A binder for this site on MJ1564, a UPF0201 protein from Methanococcales, faces a mixed chemical problem. Helices offer nonpolar surface to cover, but the neighbouring loops carry charged and polar groups that need partners if they give up water.

The target sequence is: MEVIIKAKVKPTEDKYKVKKAILNIFPKAKLTFIEKDNEFGEWEGKTKSVEKLKELLRSQSILDAARMVLEKGMTENATKFYLNKQAAYVGAVNFDIDTHGGIFVKILADENEDIMKIIKDIAPRTKGGVIINEDELEEEEEKEDSEEIKEGHKEENNLKIKVIDNSSGD

The starting design, a 79-residue minibinder, is: QNLEILLKNYLIPFKGNPSMQRIIIRLYNKFIKEYNKILEDSDDEDDDEVEKELKKAMKSFKYNASYVGSAYLFGKKSQ

The two are predicted to dock like this:
């Protein structure tokens, strides 16, 4: 797994404060400042660690929101999302960004890795604020579906008037 | 839409800074007044047009709050 990070720095912004915002979420990131046009710049870097991000998602109780964001940004072997720069500056995770830009994050699975397993590790689903076992829950749903075999009826196509006919026999 | 969570998220960077919190709250209150006025005036309007107006008002709040916050948090110190 590798994490790619980019954050634009506007001419009015102190580049070292933007760097601090990135490092608050990815403290092991190796960052290089790259000049763009007209004094605009961009921090770019990489890390292999998401441990601080995982810690913050749990302590802020935003795992379900993070899961939705990570799944929305998912491709075959990566997920992409943004972090709010202002929240990051004070050590908080917030996925809500504006036209001023944010911290771009791309999490890239290695050849032998499954991006969905990485997403589930970073942001597991919860019920009532408690992390659940998604593999075990999937197995239970498969068993319930096979035990709930209904004789050729369906609940969702009941657009028809409630007329009793002999084929449903209810 | 959880508008209280929206405000909370935009106040997080200014914990311990009452002056900045008051500015963000003032922007939020202006947004809430506009939001409520759109809902109040919408009895005769199309639902799609109402949603578009609500999203526009929210985007304006996010832009203005982020603008003042960026200047405070990331501004260059000239002293």
């Amino acid at each position: 797994m590798e994490v790619i990070i980019k954050a634009k720095v506007k001419p009015t912004e102190d580049k070292y404060k933007v760097k601090k915002a990135i490092l608050n979420i990815f403290p092991k990131a190796k960052l290089t400042f790259i000049e763009k046009d007209n004094e605009f710049g961009e921090w770019e870097g990489k890390t292999k660690s998401v441990e601080k991000l995982k810690e913050l998602l749990r302590s802020q109780s935003i795992l379900d929101a993070a899961r939705m964001v990570l799944e929305k940004g998912m491709t075959e072997n990566a997920t992409k999302f943004y972090l709010n720069k202002q929240a990051a500056y004070v050590g908080a995770v917030n996925f809500d960004i504006d036209t001023h830009g944010g911290i771009f994050v791309k999490i890239l699975a290695d050849e032998n890795e499954d991006i969905m397993k990485i997403i589930k590790d970073i942001a597991p689903r919860t019920k009532g604020g408690v992390i659940i076992n998604e593999d075990e829950l999937e197995e239970e749903e498969e068993k319930e579906d096979s035990e709930e075999i209904k004789e050729g009826h369906k609940e969702e196509n009941n657009l028809k008037i409630k007329v009793i006919d002999n084929s449903s026999g209810d | 839409q959880n508008l209280e969570i929206l405000l909370k998220n935009y106040l997080i960077p200014f914990k311990g800074n009452p002056s900045m919190q008051r500015i963000i709250i003032r922007l939020y209150n202006k947004f809430i007044k506009e939001y409520n006025k759109i809902l109040e005036d919408s009895d005769d309007e199309d639902d799609d047009e109402v949603e578009k107006e609500l999203k526009k008002a929210m985007k304006s709040f996010k832009y203005n709050a982020s603008y003042v916050g960026s200047a405070y948090l990331f501004g260059k110190k000239s002293q």

All structures here are computed, and every effect on binding is a judgement drawn from a predicted interface, not a measurement. Swaps always refer to binder residues, and each variant is built on the best design so far, the working design.

The first variant is S66→N/G75→S. In helix 3, S66 hydrogen-bonds to target D98 and, through backbone, to Q86, while loop residue G75 makes a backbone hydrogen bond to target K17. Where these swaps are made, predicted affinity climbs, and both are kept. The backbone bonds survive, N66 trades D98 for hydrogen bonds to target N84 and Q86, and binder S70 switches from target E13 to Q86 as the pose shifts. The longer amide may suit this polar patch, though neither swap is tested alone.

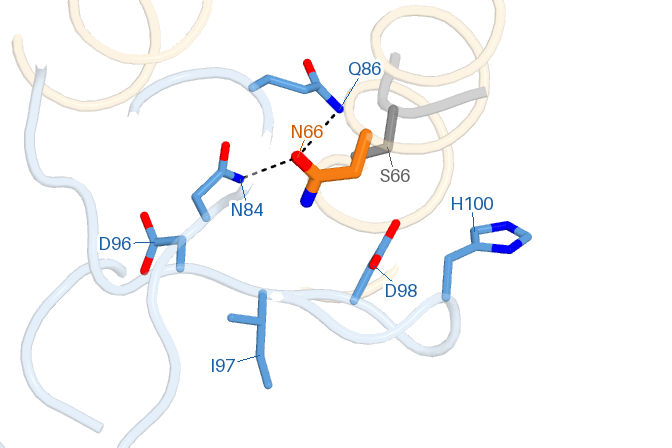
S66→N near target N84, Q86 and D98, with the old side chain gray, the new one orange and target residues blue. These views use one predicted model apiece and draw its polar contacts as dashes; only those that persist from model to model count as bonds in the text.

Next comes I5→Y/F74→H. I5 in helix 1 has no steady contact, whereas F74 in helix 3 nestles among target E13, K17, V18, A21, K85, Q86 and Y89. The pair is predicted to reduce affinity sharply. No reliable pose emerges. A smaller, more polar histidine is probably a poor filler for a pocket lined with nonpolar groups and the carbon stems of polar side chains, although Y5 may contribute.

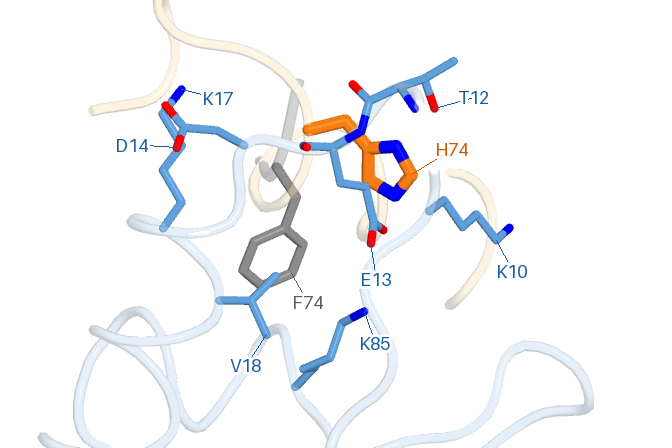
F74→H, overlaid on the earlier pose, among target E13, K17, V18 and K85.

N2→M alters a loop residue with no lasting hold on the target. Compared with the working design, it produces tighter predicted binding and is carried forward. The pose shifts, but M2 finds no steady partner either, so contacts do not explain the gain.

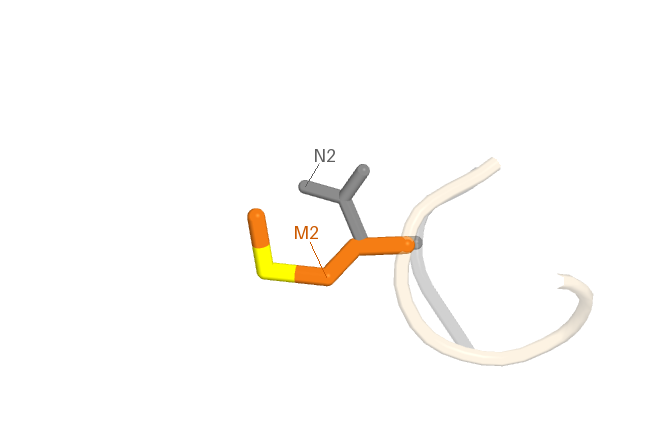
N2→M, with the old binder overlaid on the new pose and no target residue near enough to draw.

In L7→F/P13→R/R22→A, L7 of helix 1 rests on target I164, loop residue P13 lies against target Q86 and V90, and R22 of helix 2 contacts target N166. Carrying these swaps, the binder is expected to bind far worse than the working design. It has no dependable placement. Losing proline's compact, backbone-restraining ring is one possible cause among several.

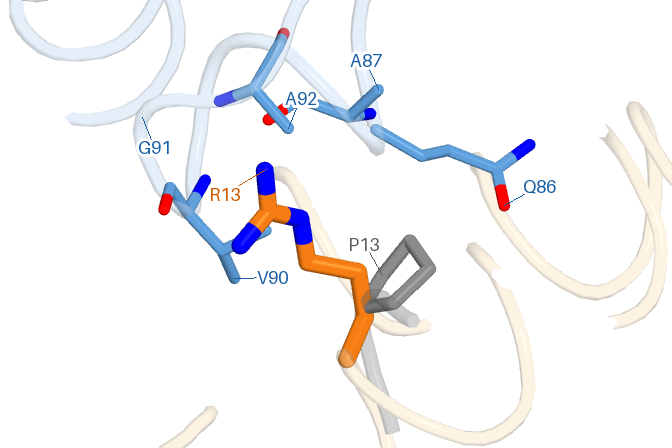
P13→R, overlaid on the earlier pose, beside target Q86, A87 and V90.

K62→S/K77→D replaces a helix 3 lysine that forms a salt bridge with target D96 and a loop lysine that grazes target K17. Introduced into the binder, the pair lowers computed affinity. Neither new residue holds a contact, and binder N66 leaves its N84 and Q86 hydrogen bonds for target T99. That rearrangement may be the cost, or perhaps the added negative charge near an acidic target loop.

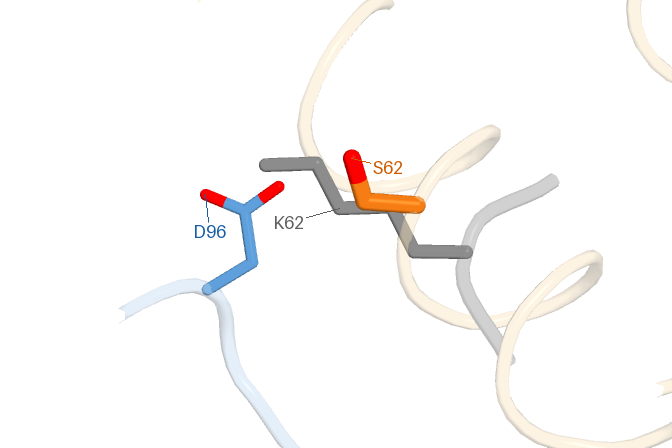
K62→S beside target D96.

The next variant is L3→N/R26→Y/K76→G. L3 in helix 1 leans on target I161, and R26 in helix 2 brushes target N166. Loop residue K76 lies along target T12, E13 and D14 and hydrogen-bonds to the backbone of P11 and T12. The prediction: likely a far poorer binder. No convincing complex forms. Glycine plausibly removes both a positive charge suited to that acidic loop and the stem that covers it, but the other swaps could share the blame.

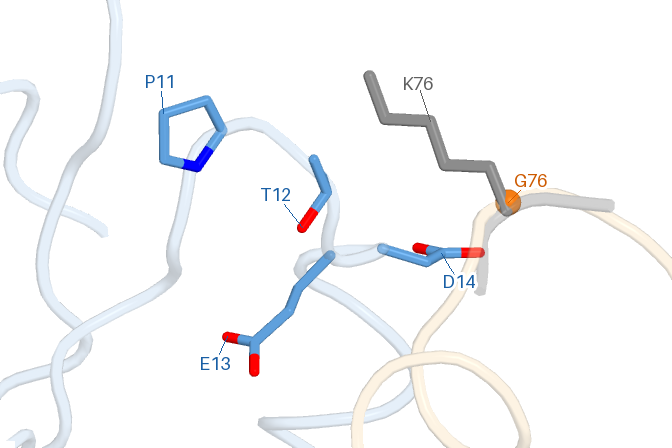
K76→G beside target P11, T12, E13 and D14.

P13→I/L39→K/G69→F changes the proline on target Q86 and V90, a helix 2 leucine that skims target E156, and a helix 3 glycine just touching Q86. Where these swaps are made, modelled affinity plunges. The binder finds no trustworthy pose. With P13 and G69 both near Q86, bulkier replacements may crowd it.

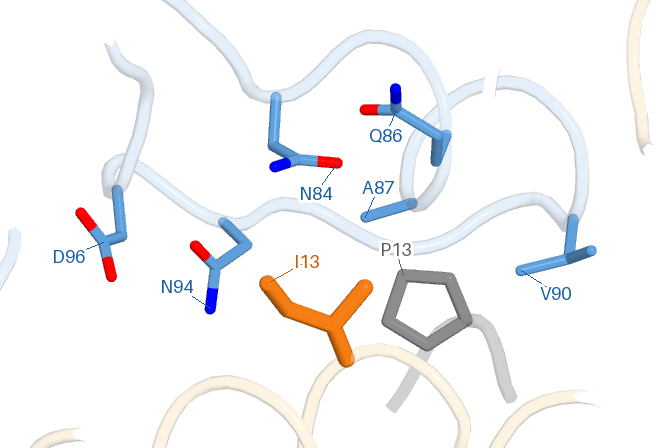
P13→I near target Q86, A87 and V90.

With Y28→F/Y63→H, the residues replaced are Y28 of helix 2, which sits on target I164, and Y63 of helix 3, in slight contact with target D98. The pair is predicted to reduce affinity. F28 loses I164, H63 still only grazes D98, and binder S70 returns from Q86 to E13. The lost packing is a reasonable suspect.

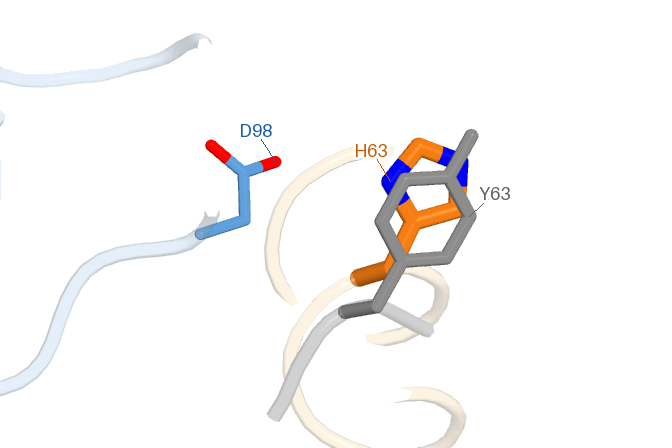
Y63→H beside target D98.

P13→F/Y35→N again changes the proline on Q86 and V90, along with a helix 2 tyrosine that rests on target I161. This produces much looser predicted binding, with no credible pose. Arginine, isoleucine and phenylalanine at position 13 now share this result, suggesting that proline's shape matters more than hydrophobicity, although each came with other swaps.

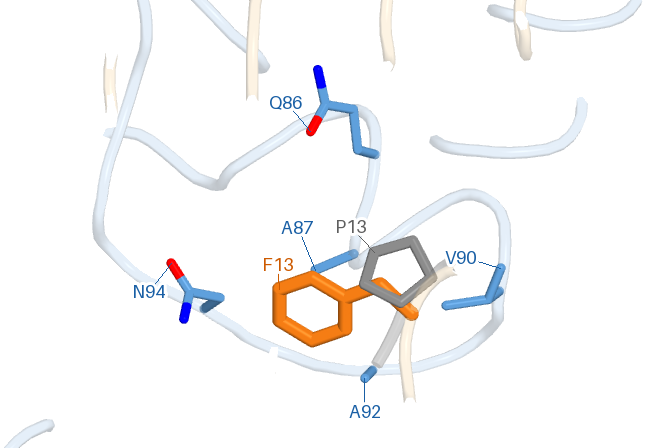
P13→F near target Q86, V90 and A92.

L7→E/F14→M alters the leucine against target I164 and a loop phenylalanine at the edge of target Q86. Carrying them, the binder is predicted to bind far worse. Its position is again unresolved. Both variants that replace L7 fare badly, so leucine's particular fit, against the target or within the binder, may matter.

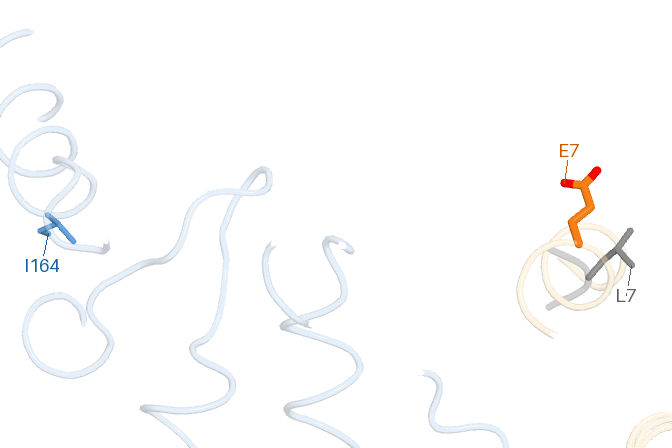
L7→E beside target I164.

In I12→L/L39→Y, I12 of helix 1 lightly touches target V90 and A92, and L39 lightly touches target E156. With these swaps, computed affinity is about conserved, and the working design stays. L12 keeps the same faint contacts, while Y39 has none. In a shifted pose, binder Y10 hydrogen-bonds to target D96 instead of resting on it, and binder Y67 meets target H100. The swapped positions seem peripheral enough to tolerate these replacements.

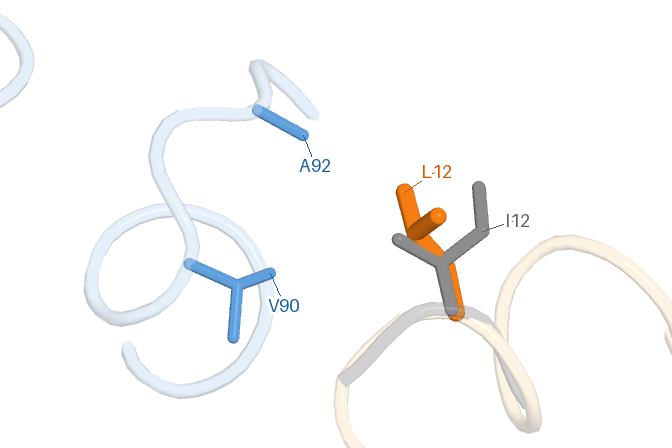
I12→L near target V90 and A92, with the old binder overlaid on the new pose.

N9→Q/Y28→F/K77→G involves N9 of helix 1, which brushes target N94, Y28 on target I164, and K77 at the fringe of target K17. The prediction: likely a poorer binder. The pose moves, Q9 still brushes N94, and F28 and G77 have no steady partners. Changes at 28 and at 77 each recur in weaker variants, so either could be responsible.

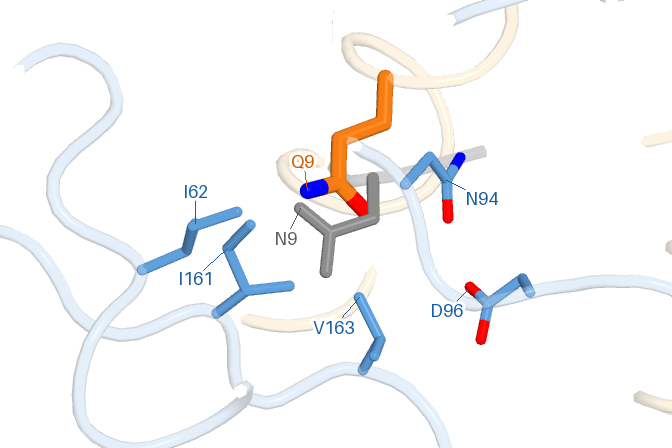
N9→Q near target N94 and D96.

R22→Y/K62→E replaces the arginine on target N166 and the lysine paired with target D96. Where these swaps are made, predicted affinity falls steeply. No well-defined pose remains. Glutamate facing D96 would turn attraction into repulsion, though R22 has also been replaced in another variant that fared as badly.

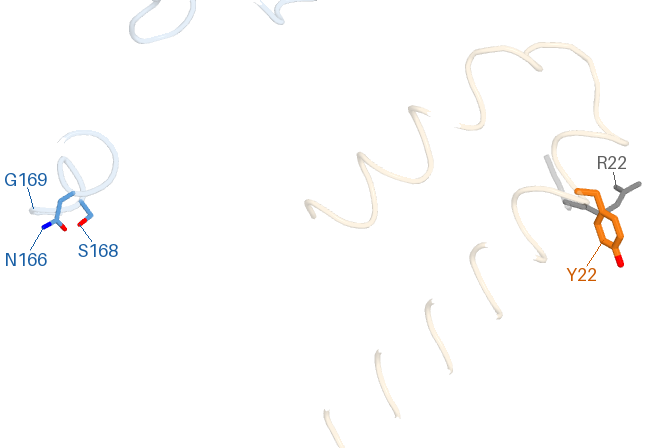
R22→Y near target N166, S168 and G169.

K62→S/Y63→H/Y67→E falls entirely in helix 3, where K62 pairs with target D96, Y63 grazes target D98 and Y67 has no steady contact. The combination is predicted to enhance affinity greatly, and it becomes the working design. In a shifted pose, E67 forms a salt bridge with target K10, S62 and binder Y10 hydrogen-bond to D96, and binder M58 settles on target I97. H63 still grazes D98, and binder P13 lets go of V90.

The swaps at 62 and 63 each appeared earlier in weaker variants, which makes E67 and its new charge pair an appealing explanation. It is never tested alone, however, and the three may work together. Evidently D96 can be satisfied without a lysine.

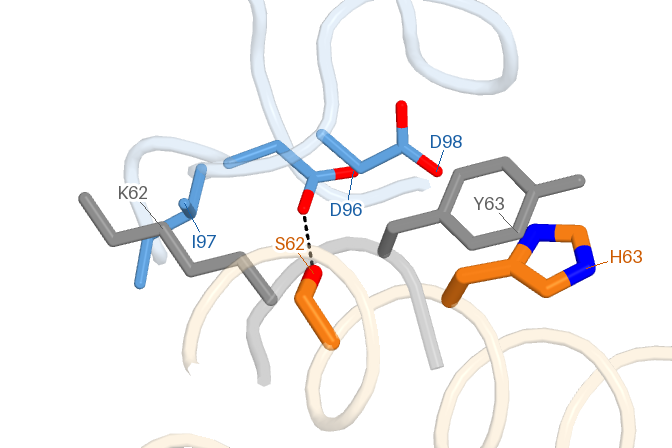
K62→S and Y63→H near target D96, I97 and D98.

In L6→A/K55→F/K76→R, L6 of helix 1 skims target I97, and K55 of helix 3 has no steady partner. K76 lies along target T12 to D14 and now forms a salt bridge with target E39. These swaps produce looser predicted binding. The pose shifts, A6 loses contact and F55 reaches I97. R76 keeps to the loop, adding backbone hydrogen bonds, but misses E39, and binder Y10 loses its bond to D96. Those polar losses may outweigh the new packing.

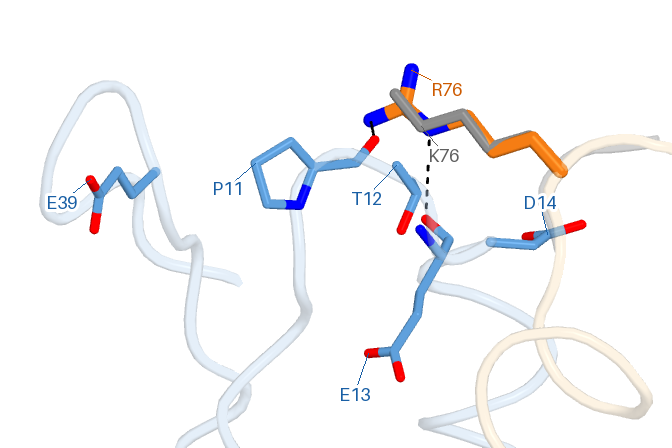
K76→R beside target P11, T12, E13 and D14, with E39 also drawn.

The best design overall carries N2→M/K62→S/Y63→H/S66→N/Y67→E/G75→S. It has a confidently modelled interface and is predicted to bind far better than the start.

Its sequence is: QMLEILLKNYLIPFKGNPSMQRIIIRLYNKFIKEYNKILEDSDDEDDDEVEKELKKAMKSFSHNANEVGSAYLFSKKSQ

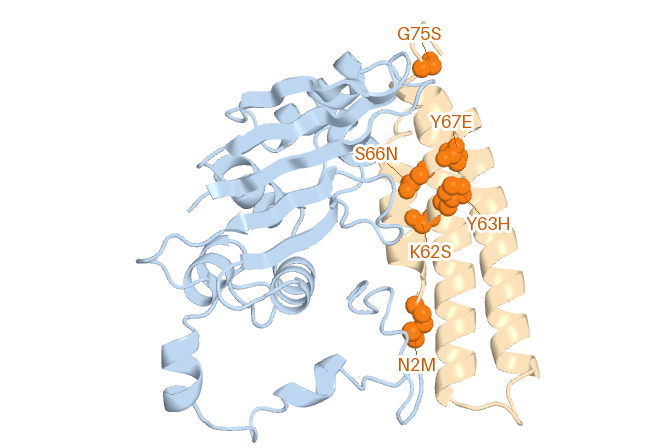
The final complex, with the target pale blue, the binder pale orange and side chains that differ from the start as orange spheres.

For this target, the predictions favor an interface carried by helix 3 and the loop after it. They keep phenylalanine at binder position 74 in the pocket around target V18, A21 and Y89, with L73 beside it on Q86 and Y89. Binder S75 makes a backbone bond to target K17, and lysine at 76 spans the acidic loop to reach E39. Along the helix, they favor neutral hydrogen bonders, with S62 and N66 at target D96 and N84 and S70 at E13, plus an acid at 67 facing target K10 and nonpolar M58 on I97. Binder N9, Y10 and P13 add support at target N94, D96 and Q86.

The changes to avoid, all inferred from combined swaps, are a polar ring at 74, glycine at 76, an acid facing target D96, bulk at 69, and replacement of binder P13. Binder L7, R22, Y28 and K77 are also safer left alone.